Editing a minibinder against a bacterial carboxymuconolactone decarboxylase-like domain-containing protein

Target: MTVRLDPLAAAPSLMKEWQRASLAISGSLDPALAELIEIRSSQINGCANCINMHSTYARERGETEQRIYLLSAWREAPCYTDRERAALGWTEALTRICEGHTHEAAYEALKPHFSEEERVKLTLMINIINGWNRIAVGFGGFVDPAAIKASNKAAANKAAAA

Starting binder: MPYMDQLINHYLPGQSLDSVIELLKEASKKSKMKNADDIKKAIREIVDKYMSDEYSDDDKDDMTETIFLMAAYRMGVNTDTGDISSLLKEIN

This is the structural model for those sequences.
Amino acid sequence: MTVRLDPLAAAPSLMKEWQRASLAISGSLDPALAELIEIRSSQINGCANCINMHSTYARERGETEQRIYLLSAWREAPCYTDRERAALGWTEALTRICEGHTHEAAYEALKPHFSEEERVKLTLMINIINGWNRIAVGFGGFVDPAAIKASNKAAANKAAAA
Amino acid sequence: MPYMDQLINHYLPGQSLDSVIELLKEASKKSKMKNADDIKKAIREIVDKYMSDEYSDDDKDDMTETIFLMAAYRMGVNTDTGDISSLLKEIN
Repeated sequence: MTVRLDPLAAAPSLMKEWQRASLAISGSLDPALAELIEIRSSQINGCANCINMHSTYARERGETEQRIYLLSAWREAPCYTDRERAALGWTEALTRICEGHTHEAAYEALKPHFSEEERVKLTLMINIINGWNRIAVGFGGFVDPAAIKASNKAAANKAAAA
Repeated sequence: MPYMDQLINHYLPGQSLDSVIELLKEASKKSKMKNADDIKKAIREIVDKYMSDEYSDDDKDDMTETIFLMAAYRMGVNTDTGDISSLLKEIN
């Protein structure tokens, strides 16, 4: 994998601000829901670094392999709540916004499950993961093979303890 | 969040989120941490040790808060609830 630019070396102060905003937004949501949004957007955008990172975090927090594997086909899978489905629909509509507008129906599906404040939080979460997907894919991302090894080991240890 | 380890390494050369968490676990062996303020104080000591003195106290406080948010994020803390019990359990 080729790194085109190291954004931390090039603009560390702005990257720190972006990171802090991202952490604040992500932390304002239920962590299990946030990880589903992050994985799904990363799948759509083809960001391997982000898929690896967020699937690892989700597993460390108790997410199942089956829910991660089925996420790309969540509409057909019975293992997500109606609230999760509404959030995933919104994620897809906004992530694919340049491919066609499905956001009106996706927005209506949010209303029974999310307050107006929560809908803004979801939208900001989608924005930040799409932004991170662009940074990682655009500059080549920094995929550390040791980090992948550590992620796989942590997942195996947690599965064994269960 | 991509780039957490890289951001830490930029400001605290040689460190990662995992290494900071291990240092927090070591600090907890001496004195069990009870709340977010205890964790932030321990993080600030790590920042003081590894982050260059050319950075201001404000920069070090900012990095301390950033690392706290990263650790909270790693442990799935929902900051709206203020419940950091999973982070405390990991460190203690």

Every structure and every effect on binding described here was predicted by computer, not measured.

1. The first step combined Y3H and L69K. Binder Y3, in the N-terminal loop, lay against target P7, L8, W132 and I135, while L69, on helix 4, touched target L23. The variant was predicted to bind more weakly than the starting design, which remained the incumbent. H3 kept only L8 and W132, and K69 still reached L23. A smaller, more polar ring and a charge beside a leucine could each have hurt.

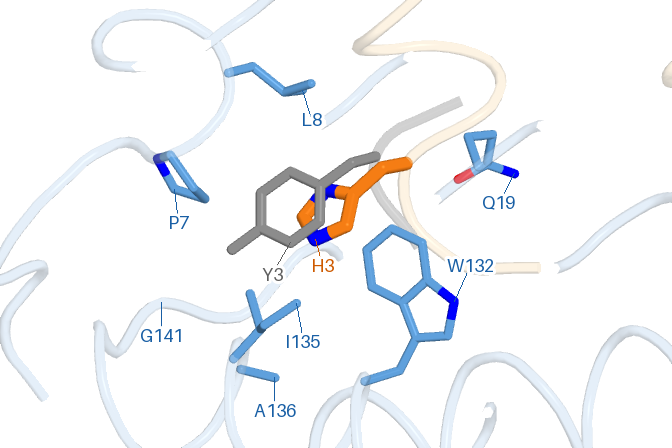
Y3H near target P7, L8, W132 and I135, with the old side chain gray, the new one orange and target residues blue. These views use one predicted model apiece and draw its polar contacts as dashes; the text counts only contacts that most of the models share.

2. Next came P2F, L69Y and Y73T. Binder P2 touched target M53 and W132 and hydrogen-bonded to Q19 through its backbone, and L69 met L23. Y73, on helix 4, rested on target L23, S26 and Y57 and hydrogen-bonded to E35, E38, H54 and R61. According to the model, the edits likely diminished binding, and they were dropped. F2 gained target C50 and A136 but lost the Q19 bond, Y69 added A24, and T73 kept only L23 and its backbone bond to R61. Removing that well-connected ring was a plausible cost, though not an isolated one.

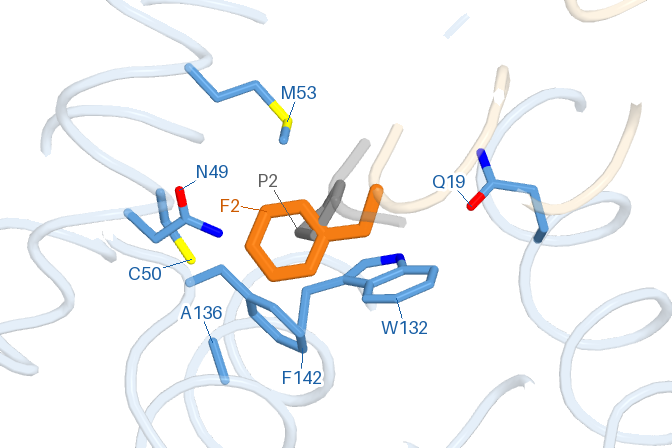
P2F with target Q19, C50, M53, W132 and A136.

3. Y11E, L69Y and D80K went in together. Binder Y11, on helix 1, leaned on target K16, L69 on L23, and the loop residue D80 touched S28 and formed a salt bridge with K121. Predicted affinity fell far below the incumbent's, so none was kept. The model could not place this binder reliably, leaving no contacts to interpret. A lysine facing target K121 might have been repelled, but that was only a guess.

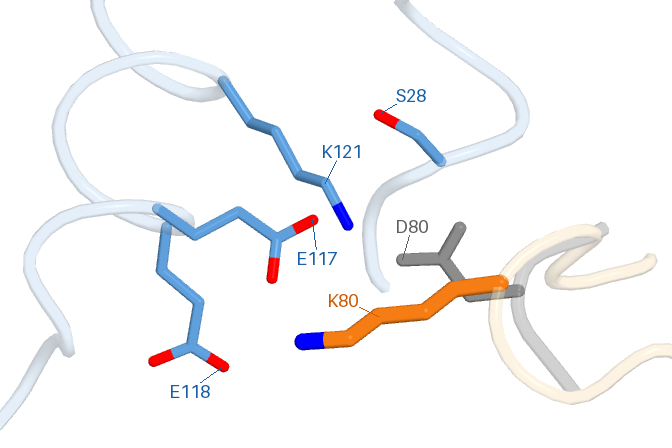
D80K with target S28, E117, E118 and K121.

4. D80Q alone removed the charge that paired with target K121, beside S28. Computed binding was about equivalent, and the incumbent stayed. Q80 still touched S28 without the salt bridge, suggesting that this ion pair contributed little.

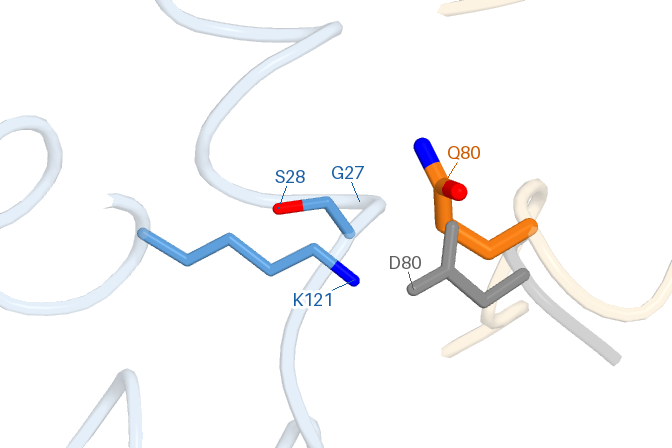
D80Q with target G27, S28 and K121.

5. V77Q changed a binder loop residue that only grazed target G27. In the model it appeared to leave binding unaffected, and it was not adopted. Q77 merely brushed target P31, so the position was probably too peripheral for this swap to matter.

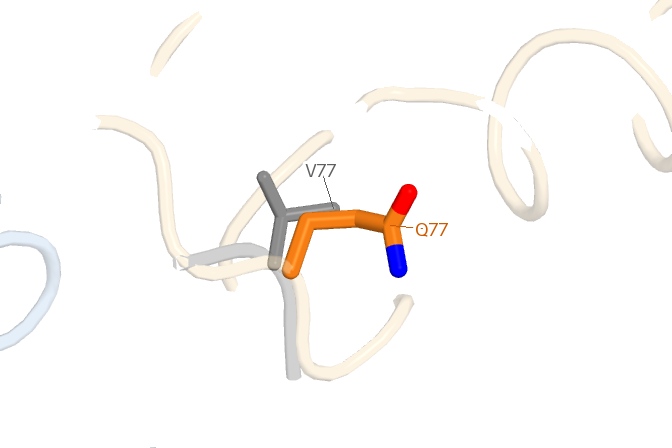
V77Q, with no target residue near enough to be drawn.

6. T79L altered the same loop, where binder T79 made a backbone-to-backbone hydrogen bond with target G27 and also bonded to that backbone through its hydroxyl. The variant was predicted to be the stronger binder and became the incumbent. L79 preserved the bond between backbones and laid its side chain against G27. Glycine leaves a helix surface exposed, and covering it with a hydrophobic group was apparently worth more than the hydroxyl's bond.

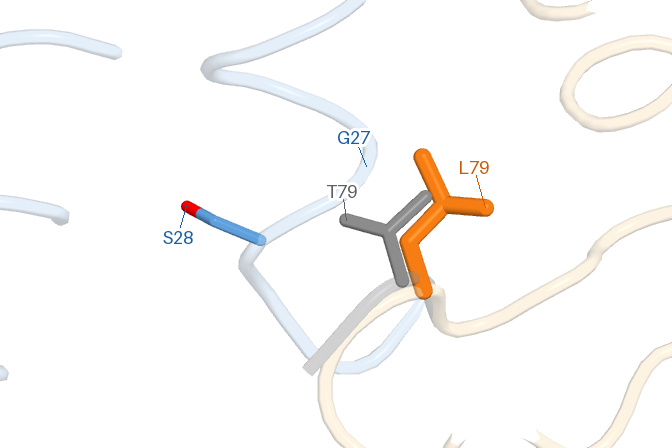
T79L with target G27 and S28.

7. T66I and Y73F both fell on helix 4. Binder T66 hardly reached target K16, R20 and L23, while Y73 now contacted L23, S26 and Y57 and hydrogen-bonded to H54 and R61. The model indicated that the pair likely enhanced binding, and both were carried forward. I66 settled against K16 and R20, whose long aliphatic stems can accommodate a hydrophobic neighbor. F73 lay against L23, H54 and Y57 and kept the backbone bond to R61. Closer nonpolar packing may have explained the gain, but this step could not divide the credit.

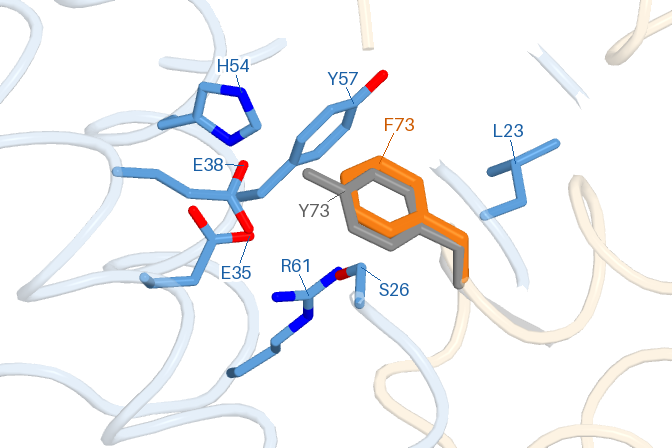
Y73F with target L23, S26, E35, E38, H54, Y57 and R61.

8. D62F replaced a helix 4 aspartate that formed salt bridges with target K16 and R20, albeit close to the like-charged E17. Predicted affinity dropped relative to the incumbent, and the edit was discarded. F62 touched all three residues but could pair with neither positive charge. Charge complementarity seemed to matter more here than added bulk.

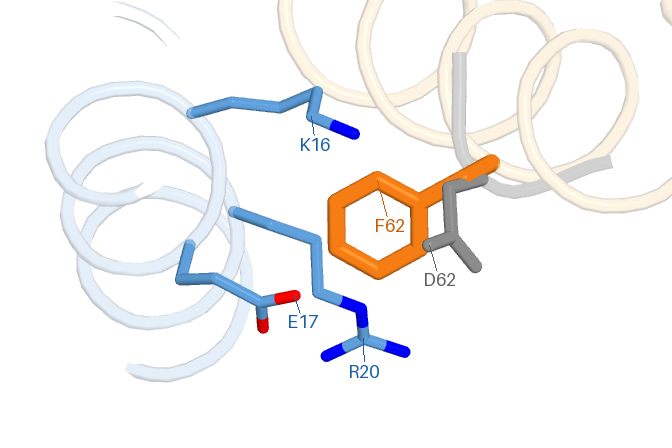
D62F with target K16, E17 and R20.

9. This step combined Q6P, H10Y and N78E. On helix 1, binder Q6 skimmed target L8 and H10 touched P12, while the loop residue N78 lay loosely along target G27 to P31. Modelled binding was judged better, making this the incumbent. P6 still only skimmed L8, Y10 stayed on P12, and E78 made firmer contact with L29 and D30 despite sharing the latter's charge. Tyrosine stacks well on proline, and the longer glutamate may have fitted the target loop better, but no edit was tested separately.

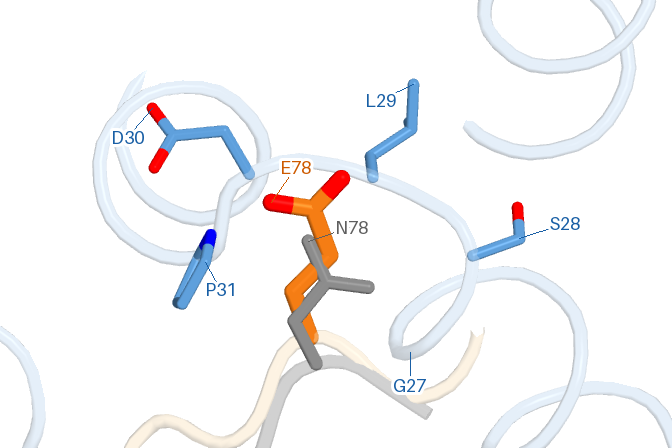
N78E with target G27, S28, L29, D30 and P31.

10. Y11L was paired with E78Q. Binder Y11 by now touched target P12 and K16 and hydrogen-bonded to the P12 backbone, and E78 sat on L29 and D30. In the model the pair appeared to impair binding, so the incumbent stood. Q78 kept its contacts and traded the charge repulsion for a hydrogen bond to the D30 backbone. L11 lost P12 and scarcely reached K16, which also lost its contacts with binder D59 and M63. That made Y11L the likelier culprit.

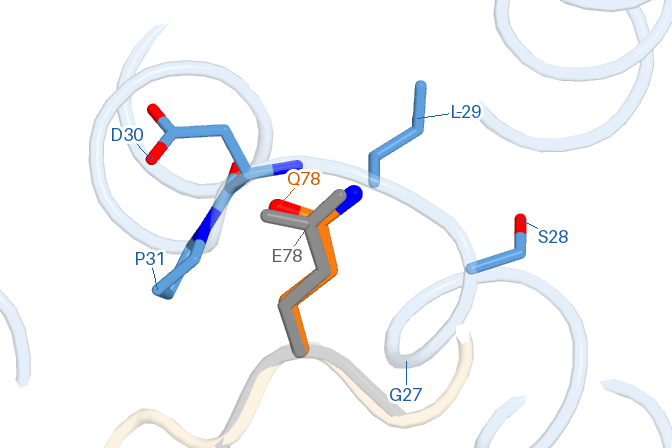
E78Q with target G27, S28, L29, D30 and P31.

11. P6E and E78Y changed the binder proline that skimmed target L8 and the glutamate on L29 and D30. The variant was predicted to bind neither more strongly nor more weakly and was set aside. E6 remained marginal, and Y78 spread across target S28 to P31. Unless the edits cancelled out, both positions seemed tolerant, and relieving the repulsion with D30 bought little.

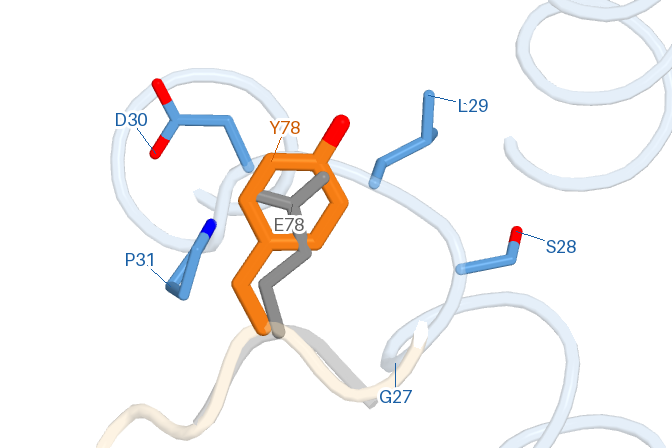
E78Y with target G27, S28, L29, D30 and P31.

12. F73Y restored the hydroxyl on the binder ring that lay against target L23, H54 and Y57. The model suggested no real effect on binding, and F73 stayed. Y73 hydrogen-bonded to target E35 and H54, perhaps just repaying the cost of taking its hydroxyl out of water. With the two rings interchangeable here, T66I became the more likely source of the gain in step 7.

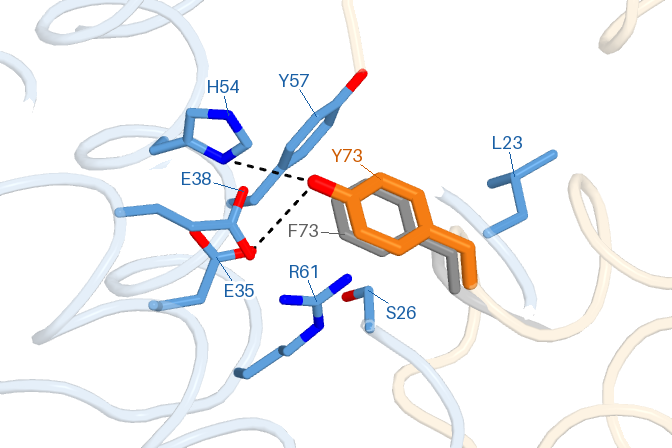
F73Y with target L23, S26, E35, E38, H54, Y57 and R61.

13. S16I and E65R came next. Binder S16, in a loop, had no consistent target contact, whereas E65, on helix 4, formed a salt bridge with target R20. Expected affinity dropped sharply, and both were rejected. No dependable bound arrangement emerged. Placing an arginine opposite R20 was the obvious suspect, though an effect of I16 on the binder's loop could not be excluded.

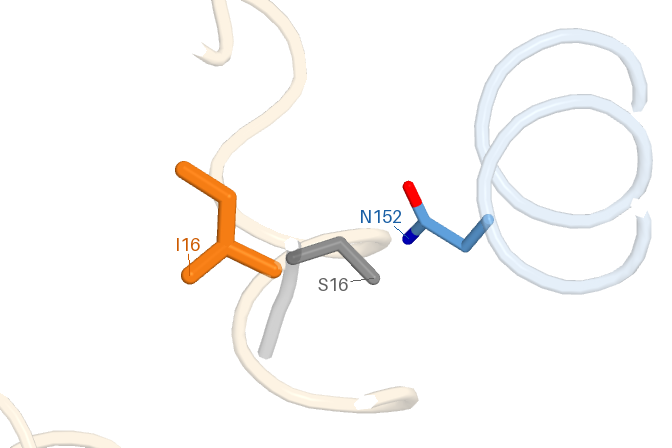
S16I overlaid on the incumbent's pose, with target N152.

14. D5Q and L69Q replaced a helix 1 aspartate hydrogen-bonded to target N152 and the leucine on target L23. Computed binding was judged far worse, leaving the incumbent in place. Q5 had no lasting contact, Q69 still met L23, and binder P2 lost its backbone bond to target Q19. A polar amide is a poor partner for leucine, and every variant that replaced L69 had fared worse, but always with other edits present.

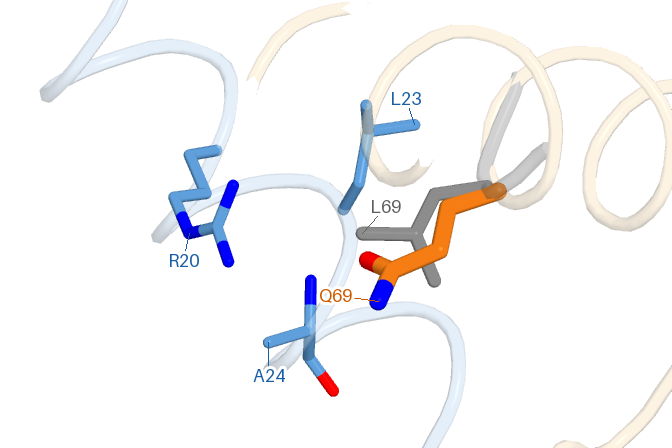
L69Q with target R20, L23 and A24.

15. M1I, R74W and L79K were made together. Binder M1 lay among target Q19, S22, L23, S26 and W132, with a backbone bond to H54. R74, on helix 4, touched target Y57, and L79 covered G27. In the model the set appeared to impair binding severely, and it was dropped. I1 retained only S22, L23 and the H54 bond, W74 added target K149, and K79 lost steady contact altogether. The shorter, branched isoleucine and the detached loop residue could both have contributed.

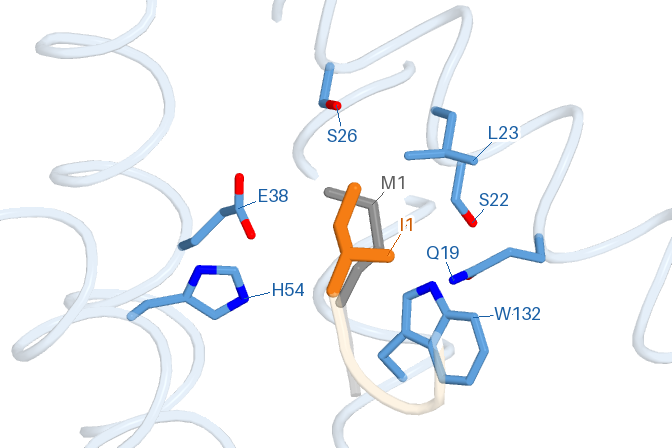
M1I with target Q19, S22, L23, S26, H54 and W132.

16. L7D put an acid in place of the helix 1 leucine nestled among target L8, K16 and Q19. The variant was predicted to be a much weaker binder and was not kept. D7 touched only L8 and made no salt bridge with K16. The bond from binder P2 to target Q19 and the contact of F73 with Y57 also disappeared. Burying a short, charged side chain probably unsettled the wider interface.

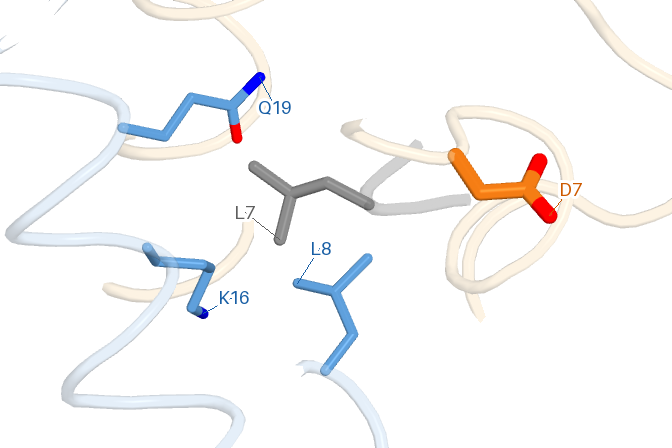
L7D with target L8, K16 and Q19.

17. Y3L swapped out the binder tyrosine resting on target P7, W132 and I135. By the model's account it likely had no effect on binding, and Y3 was retained. L3 kept W132 and found target M15 and F142 instead. This patch seemed to need hydrophobic bulk more than an aromatic ring, which also fitted the poorer result with histidine in step 1.

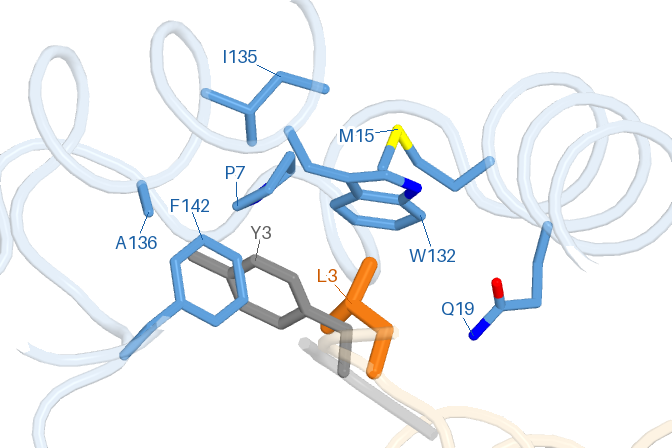
Y3L with target P7, M15, W132, I135 and F142.

The best design overall came from step 9 and carried Q6P, H10Y, T66I, Y73F, N78E and T79L. It was predicted to bind far better than the starting design, with a confidently modelled interface.

Final binder: MPYMDPLINYYLPGQSLDSVIELLKEASKKSKMKNADDIKKAIREIVDKYMSDEYSDDDKDDMTEIIFLMAAFRMGVELDTGDISSLLKEIN

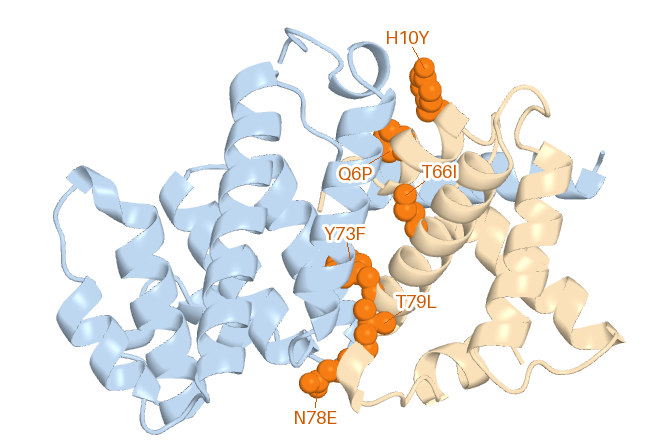
The final complex, with the target pale blue, the binder pale orange and side chains that differ from the start as orange spheres.

For this target, the predictions favor hydrophobic packing supported by well-placed acids. The clearest single-edit evidence supports leucine at binder position 7 against target L8, K16 and Q19, leucine at 79 over target G27, and aspartate at 62 facing target K16 and R20. Binder position 3 accepts tyrosine or leucine against target W132, and position 73 accepts either phenylalanine or tyrosine between target L23 and Y57.

Less directly, the predictions favor binder I66 along the stems of target K16 and R20, E65 opposite R20, M1 and L69 on target L23, and Y11 on target P12. Binder positions 6, 77, 78 and 80 look more forgiving. The changes to avoid are charged or polar side chains at the hydrophobic contacts, especially position 7, loss or reversal of the negative charge facing target K16 and R20, and probably a small residue at 73.